# Substitutions in a helical minibinder against a dinitrogenase iron-molybdenum cofactor biosynthesis protein

A binder at this site had to accommodate two kinds of chemistry at once: aliphatic side chains that favor burial, and charged groups and strand backbone that need either water or a polar partner. The surface, formed by strands, loops and a neighboring helix, belonged to a dinitrogenase iron-molybdenum cofactor biosynthesis protein from Archaeoglobales. All structures and binding outcomes described here were predicted by computer, and none was measured.

Target sequence: MPKTLIYFFKILAHMRIAVPCEAPSLDSNVSMHFGRAPFFAIVDVENGEVVNVEFVRNPFEEHMPGQIPRFLHSLGVNAILAYGMGVKARMFFESFGIQVITGAYGRVRDVVKGFLTGTLELDLEWESREEFHRHHHY

Starting binder, 83 residues: SLEEELARLARQIEEVERAIAANTEAYKEARDEKDYLEASGASGGAIAAVKARISQLIDEKLDLFGKLVDLEARRDEVEAELQ

Computed backbone of the complex, before any changes:
């Protein structure tokens, strides 16, 4: 798998980062598709340091492409670290000014640390993986 | 009792919050040391050592926030049971 952090995001003095995850724990796995994630980890970062961690339940069992981006925007989220994401959802996140990183996988704590240290490993071929195809209708 | 558990949780939360504050101070010191070493042309070994310390401090802070989330969730459960 690629080990390169991609130059997709802007460094901000304050970031509120969403990470779609399988349980309300930093030890849980990043969800394969953000829209089906039962929870989002909400991580506040100031000047490269974590200053808060919360977990919010995904309020949508079925969603339209803009619902989750609007929800996260209403929480003040300005970045999302996700594995798989459809084109429409990405466009909605970006329209709210939420920076998007795709291909993030593994445990939430490791993704957050990798992001903070500039060592985040991304699966740049996430779109071709079998797991994403099960969620991505042809 | 539930009141005794709530008091215990409050003390544990305070301890974790103090540990987070201490970690924040150690991180700032390590970051400043790294910046100084890089600006002064220090050896690769010295820079690698301070980078390893920063990595350890990030791991520790994430562990502390994990504990804090768990303690706060338990506190909320106990408070709800006291309703």
């Amino acid at each position: 798998m690629p080990k390169t952090l991609i130059y997709f995001f802007k460094i901000l003095a304050h970031m509120r980062i969403a990470v779609p995850c399988e349980a309300p724990s930093l030890d849980s796995n990043v969800s394969m598709h953000f829209g089906r994630a039962p929870f989002f980890a909400i991580v506040d970062v100031e000047n490269g340091e974590v200053v808060n961690v919360e977990f919010v339940r995904n309020p949508f069992e079925e969603h339209m492409p803009g619902q989750i981006p609007r929800f996260l925007h209403s929480l003040g989220v300005n970045a999302i670290l996700a594995y798989g994401m459809g084109v429409k959802a990405r466009m909605f996140f970006e329209s709210f000014g939420i920076q998007v990183i795709t291909g993030a996988y593994g445990r939430v704590r490791d993704v957050v640390k990798g992001f903070l240290t500039g060592t985040l490993e991304l699966d740049l071929e996430w779109e071709s993986r079998e797991e994403f195809h099960r969620h991505h209708h042809y | 009792s539930l009141e005794e558990e709530l008091a215990r949780l409050a003390r544990q939360i305070e301890e974790v919050e103090r540990a987070i504050a201490a970690n924040t101070e150690a991180y700032k010191e390590a970051r400043d040391e790294k910046d100084y070493l890089e600006a002064s042309g220090a050896s690769g070994g010295a820079i690698a050592a301070v980078k390893a310390r920063i990595s350890q401090l990030i791991d520790e802070k994430l562990d502390l926030f994990g504990k804090l989330v768990d303690l706060e969730a338990r506190r909320d459960e106990v408070e709800a049971e006291l309703q």

In the starting model, the binder's second helix supplied most of the interface. Its S55, I58, D59 and L62 faced the target helix bearing R109 and K113, while its K61, F65 and V69 lay along the target's strand residues from E49 to F55. From the first helix, binder Y27 rested against target E49. Every substitution below was made in the binder, and each mutant was compared with the current lead, initially the starting design.

## 1. L62F

L62F ranked lower than the starting design. In the second helix, leucine had rested against target R109, whereas phenylalanine also reached L26, V50, V112 and K113. The ring may have been too bulky for this spot, although the contacts themselves did not explain the loss.

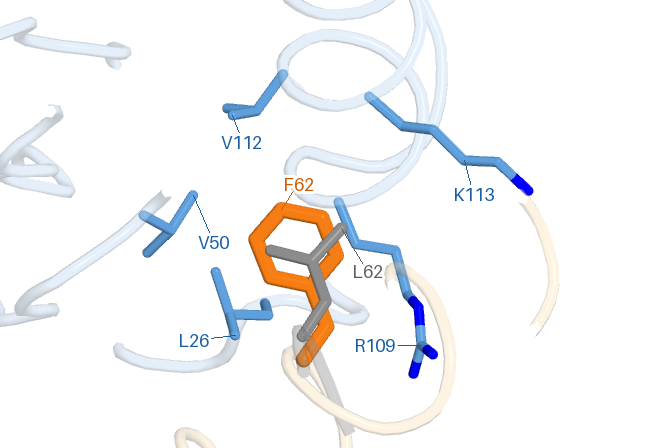
L62F beside target L26, V50, R109, V112 and K113, with the old side chain in gray, the new one in orange and target residues in blue. Dashes in these pictures mark polar contacts in a single prediction; the description keeps to bonds found in a majority of the models.

## 2. F65I

F65I was predicted to be deleterious. The phenylalanine had stretched along target V50, V51, N52 and V53, and isoleucine kept only V50 and V53. Binder K61 also lost contact with target V50, and binder V69 with V53. A short, branched side chain probably could not span this length of strand.

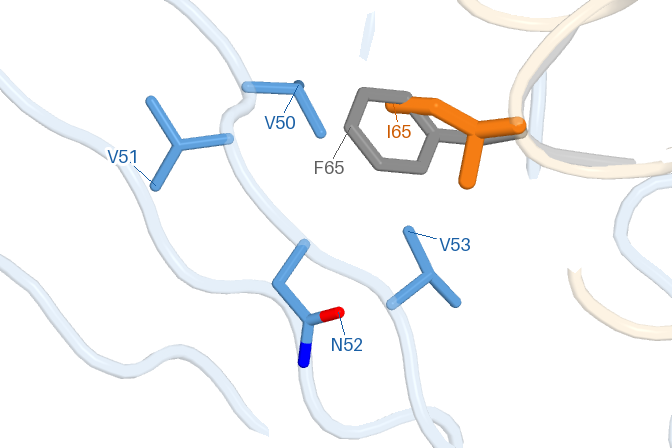
F65I with target V50, V51, N52 and V53.

## 3. K61Q

The calculation strongly disfavored K61Q. This second-helix lysine had formed a salt bridge with target E49 and leaned on V50. Glutamine touched both and hydrogen-bonded to the V50 backbone, while binder Y27 gained a hydrogen bond to the backbone of target G48 and binder I58 reached L116. A neutral, polar amide apparently compensated poorly for the lost ion pair.

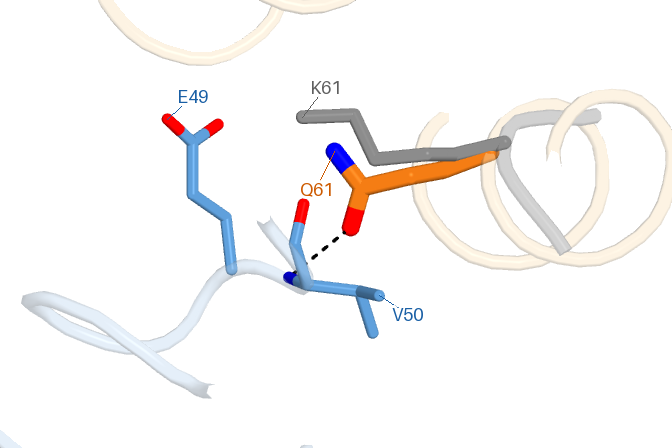
K61Q with target E49 and V50.

## 4. D63Q

D63Q came out behind in the prediction. Both side chains only grazed target R109, but nearby binder L62 shifted from R109 to V112, and binder I58 gained contact with target L116. Removing a negative charge near the arginine may have cost some electrostatic attraction.

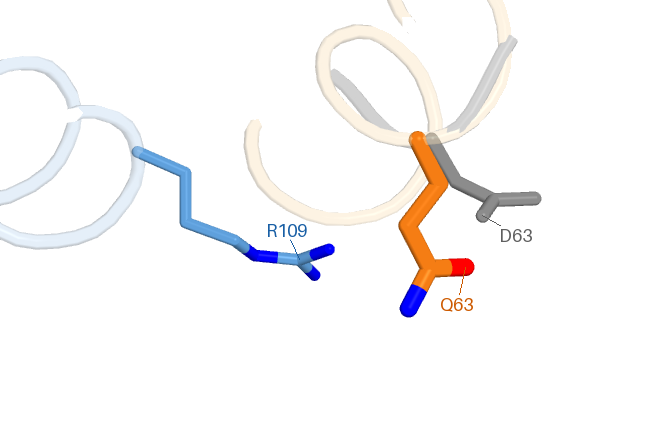
D63Q beside target R109.

## 5. Y27F/K61M

The predicted effect of Y27F/K61M was positive, and this mutant became the current lead. In the first helix, phenylalanine kept the tyrosine's contact with target E49 and added G48. Methionine lay against E49, giving up the lysine's salt bridge and its contact with V50. Binder T24 now touched and hydrogen-bonded to E49, and binder I58 reached target L116.

The salt bridge was therefore dispensable in this setting, perhaps because the carboxylate had found another polar partner while nonpolar groups covered its surroundings. Neither substitution was tested alone, so the gain could not be assigned to either.

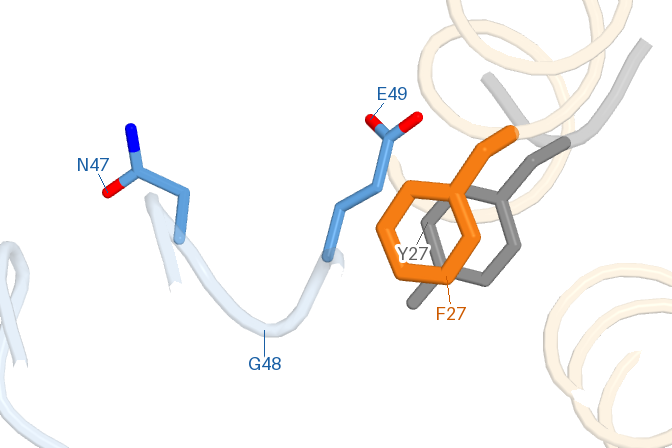
The Y27F substitution with target N47, G48 and E49.

## 6. F65R

F65R ranked higher and was carried forward. Arginine relinquished the ring's contact with target V50, but lay along V51, N52 and V53 and added a hydrogen bond to the V51 backbone. Its long chain plausibly preserved the reach that isoleucine had lacked, while its guanidinium group could satisfy a backbone carbonyl, which phenylalanine could not.

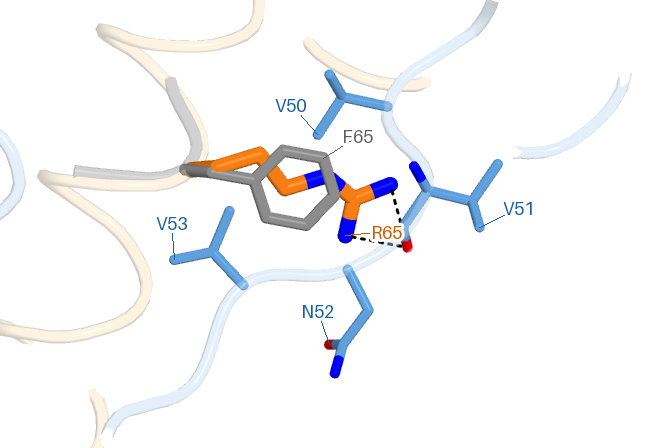
F65R with target V50, V51, N52 and V53.

## 7. G66N

G66N was predicted to be neutral and was not retained. Glycine, in the second helix, had scarcely reached target L26. Asparagine settled against that loop residue and hydrogen-bonded to its backbone and to target S25 and D27. The new bonds may only have repaid the cost of removing water from these polar groups.

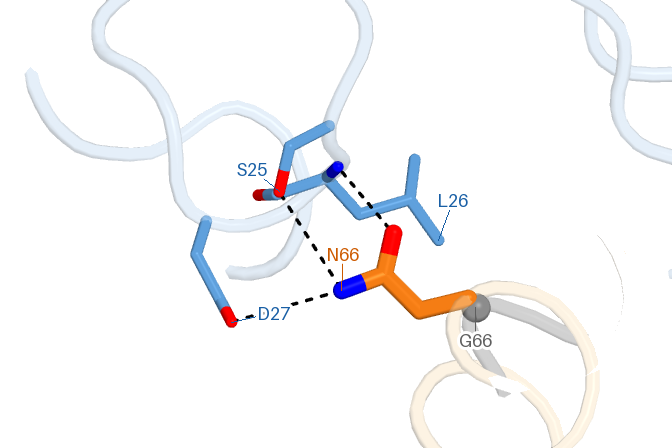
G66N with target S25, L26 and D27.

## 8. R31Q

With R31Q the ranking was essentially unchanged, and the current lead kept its arginine. Both side chains hydrogen-bonded from the first helix to the backbone of target N47, suggesting that this contact needed a donor but not a positive charge.

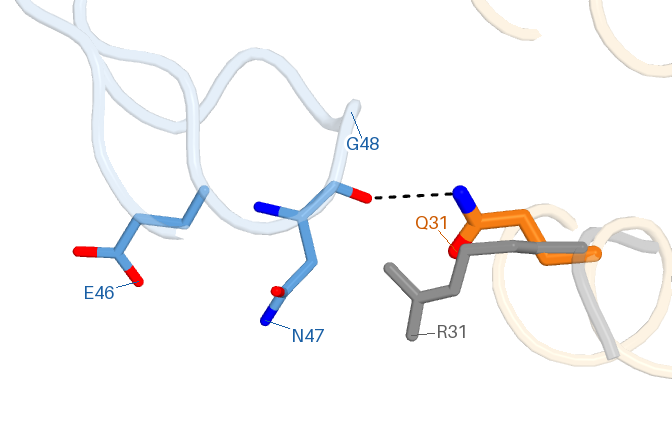
R31Q with target E46, N47 and G48.

## 9. I58K

I58K ranked far lower. Isoleucine had nestled against K113 and L116 of the target helix, whereas the lysine mutant could not be placed reliably on the target. Putting a charged group at a nonpolar contact, next to another lysine, was a likely cause.

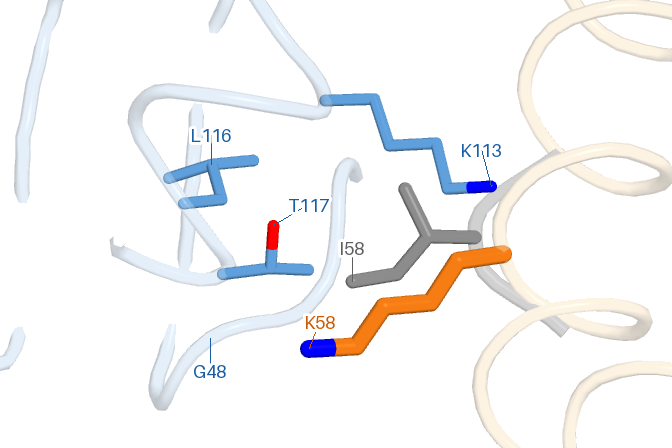
I58K with target G48, K113, L116 and T117.

## 10. T24S

T24S came out ahead in the prediction and became the current lead. Serine preserved the first-helix hydrogen bond to target E49 but lost the threonine's additional nonpolar contact with it. Without the methyl group, the hydroxyl may have approached the carboxylate more freely, although the contacts did not establish this.

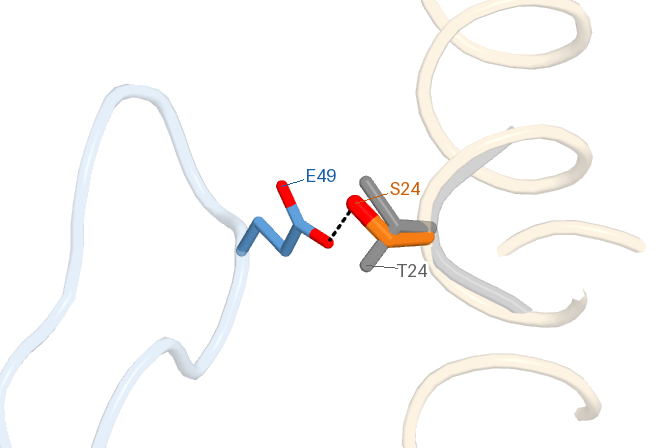
T24S beside target E49.

## 11. I58N

The predicted effect of I58N was strongly negative. The isoleucine's contacts with target K113 and L116 gave way to an uncertain binding arrangement. Because asparagine is uncharged, repulsion could not explain both this result and that of I58K; loss of a hydrophobic side chain fitted both.

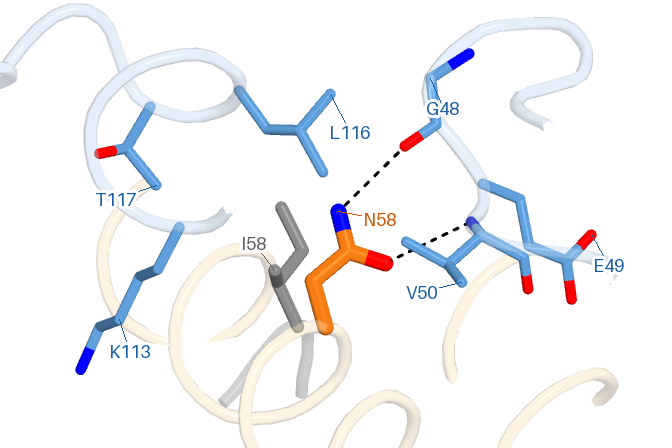
I58N with target V50, K113, L116 and neighboring residues.

## 12. R31L/D59G

R31L/D59G was heavily disfavored by the calculation, and the binder adopted a different pose. Binder R31 had hydrogen-bonded to the backbone of target N47, and binder D59 had lain against target K113 and formed a salt bridge with it. In the new pose, the leucine met target Y105 and G106, and the glycine merely brushed target R129 and E131. Polar anchors had been removed from both helices, and glycine may also have destabilized the second, but these effects could not be separated.

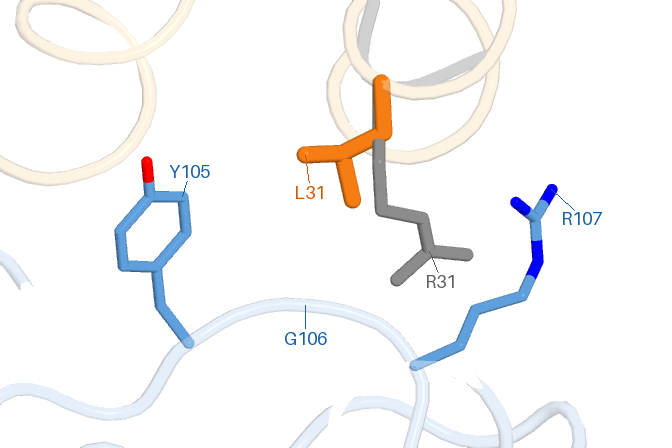
R31L near target Y105, G106 and R107, with the old binder laid onto the new pose.

## 13. S24N

S24N ranked below the current lead. Asparagine still hydrogen-bonded to target E49 and, like the earlier threonine, made additional contact with it. Both had fared worse than serine, which suggested that the smallest donor fitted best.

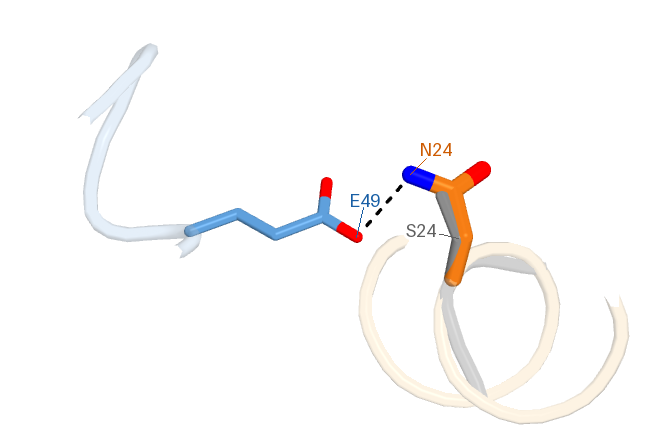
S24N beside target E49.

## 14. S24Y/I58Y

S24Y/I58Y fell far behind in the prediction and yielded no dependable model of the complex. The substitutions replaced the serine bonded to target E49 and the isoleucine set against target K113 and L116. Either large ring might have crowded the interface, but the pair did not reveal which mattered.

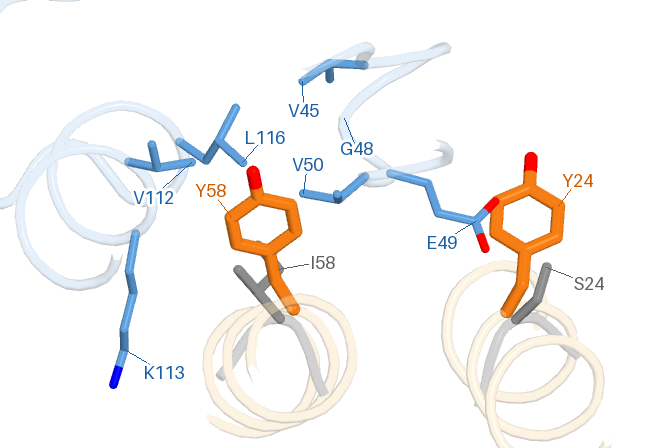
S24Y/I58Y laid onto the earlier design's pose, near target E49, V50, K113 and L116.

## 15. F27N

F27N was predicted to be highly deleterious. Phenylalanine had covered target G48 and E49, whereas asparagine made only marginal contact with E49. Glycine leaves its backbone accessible to a flat ring, and a short polar side chain probably could not supply that surface.

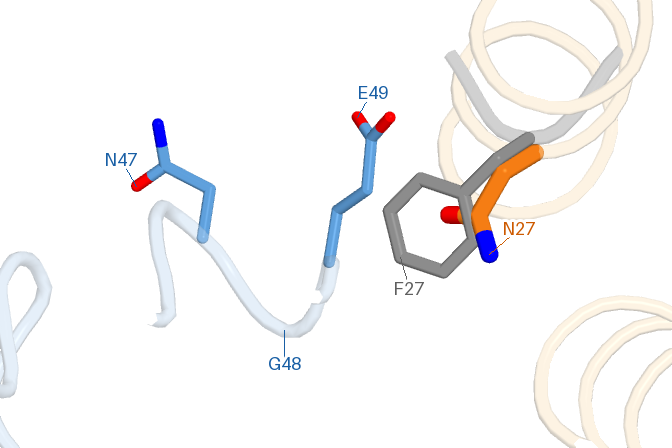
F27N with target N47, G48 and E49.

## 16. S24V

The calculation placed S24V far below the current lead. Valine could not reproduce the serine's hydrogen bond and hardly touched target E49. Since valine resembles threonine in shape, and both threonine and asparagine had kept the bond at a smaller cost, the missing donor was the likeliest explanation.

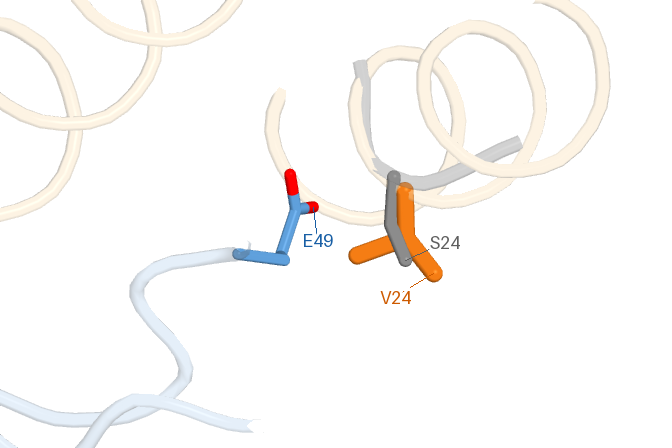
S24V beside target E49.

## 17. G66F

The predicted effect of G66F was negative. Where glycine had only skimmed target L26, phenylalanine pressed against L26, V53 and F55. Binder V69, however, lost its own contacts with V53 and F55. Further along the helix, binder S55 gained contact with target K113, while binder D59 lost its close packing there and gained a salt bridge with R109. Unlike the smaller asparagine, the ring seemed to displace an existing interaction.

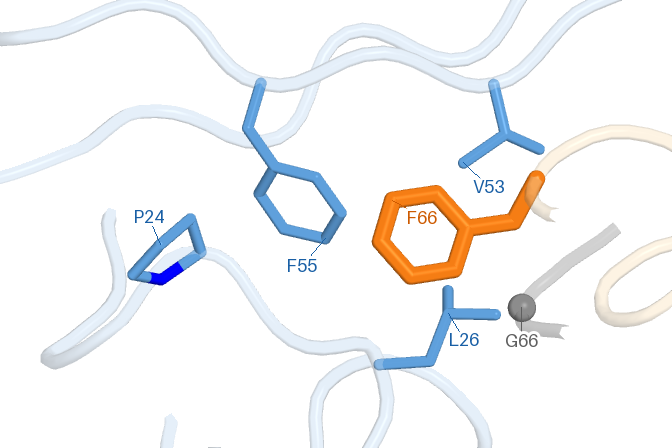
G66F with target P24, L26, V53 and F55.

## The final design and the preferences of the site

The best design was the one obtained with mutant 10, carrying T24S/Y27F/K61M/F65R. It ranked far higher than the starting binder, and its interface was predicted with confidence.

Final binder: SLEEELARLARQIEEVERAIAANSEAFKEARDEKDYLEASGASGGAIAAVKARISQLIDEMLDLRGKLVDLEARRDEVEAELQ

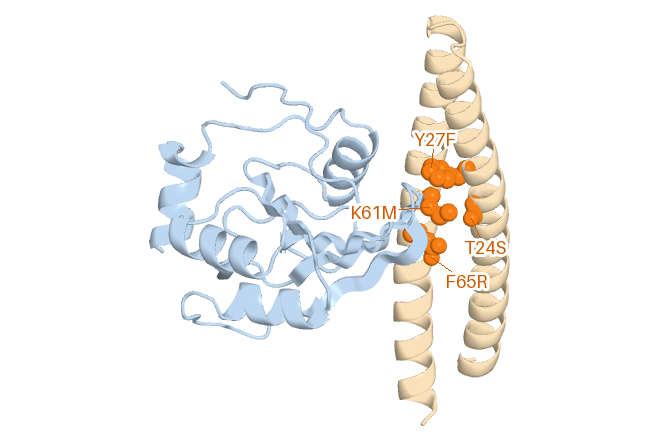
The final complex, with the target in pale blue, the binder in pale orange and side chains that differ from the start as orange spheres.

On the binder's first helix, the predictions favored a small hydrogen-bond donor at position 24 for target E49 and an aromatic ring at 27 over target G48 and E49. At position 31, either arginine or glutamine could bond to the backbone of target N47.

On the second helix, they favored aliphatic side chains: isoleucine at 58 against target K113 and L116, and leucine at 62, which in the final model touched target L26, V50, R109, V112 and K113. Methionine at 61, accepted together with F27, ended up against target V50. Position 65 was best served by a long side chain able to follow the strand and bond to the backbone of target V51. Binder V69 covered target V53 and F55, and binder D59 and D63 formed salt bridges with target K113 and R109, respectively, although neither V69 nor D59 was varied alone.

The calculations argued against polar residues at binder position 58, glutamine at 61 or 63, short side chains such as asparagine at 27 or isoleucine at 65, loss of the donor at 24, and phenylalanine at 62 or 66. Extra contacts alone did not improve predicted binding; the favored designs combined well-fitted nonpolar surfaces with polar partners for the target's charges and backbone.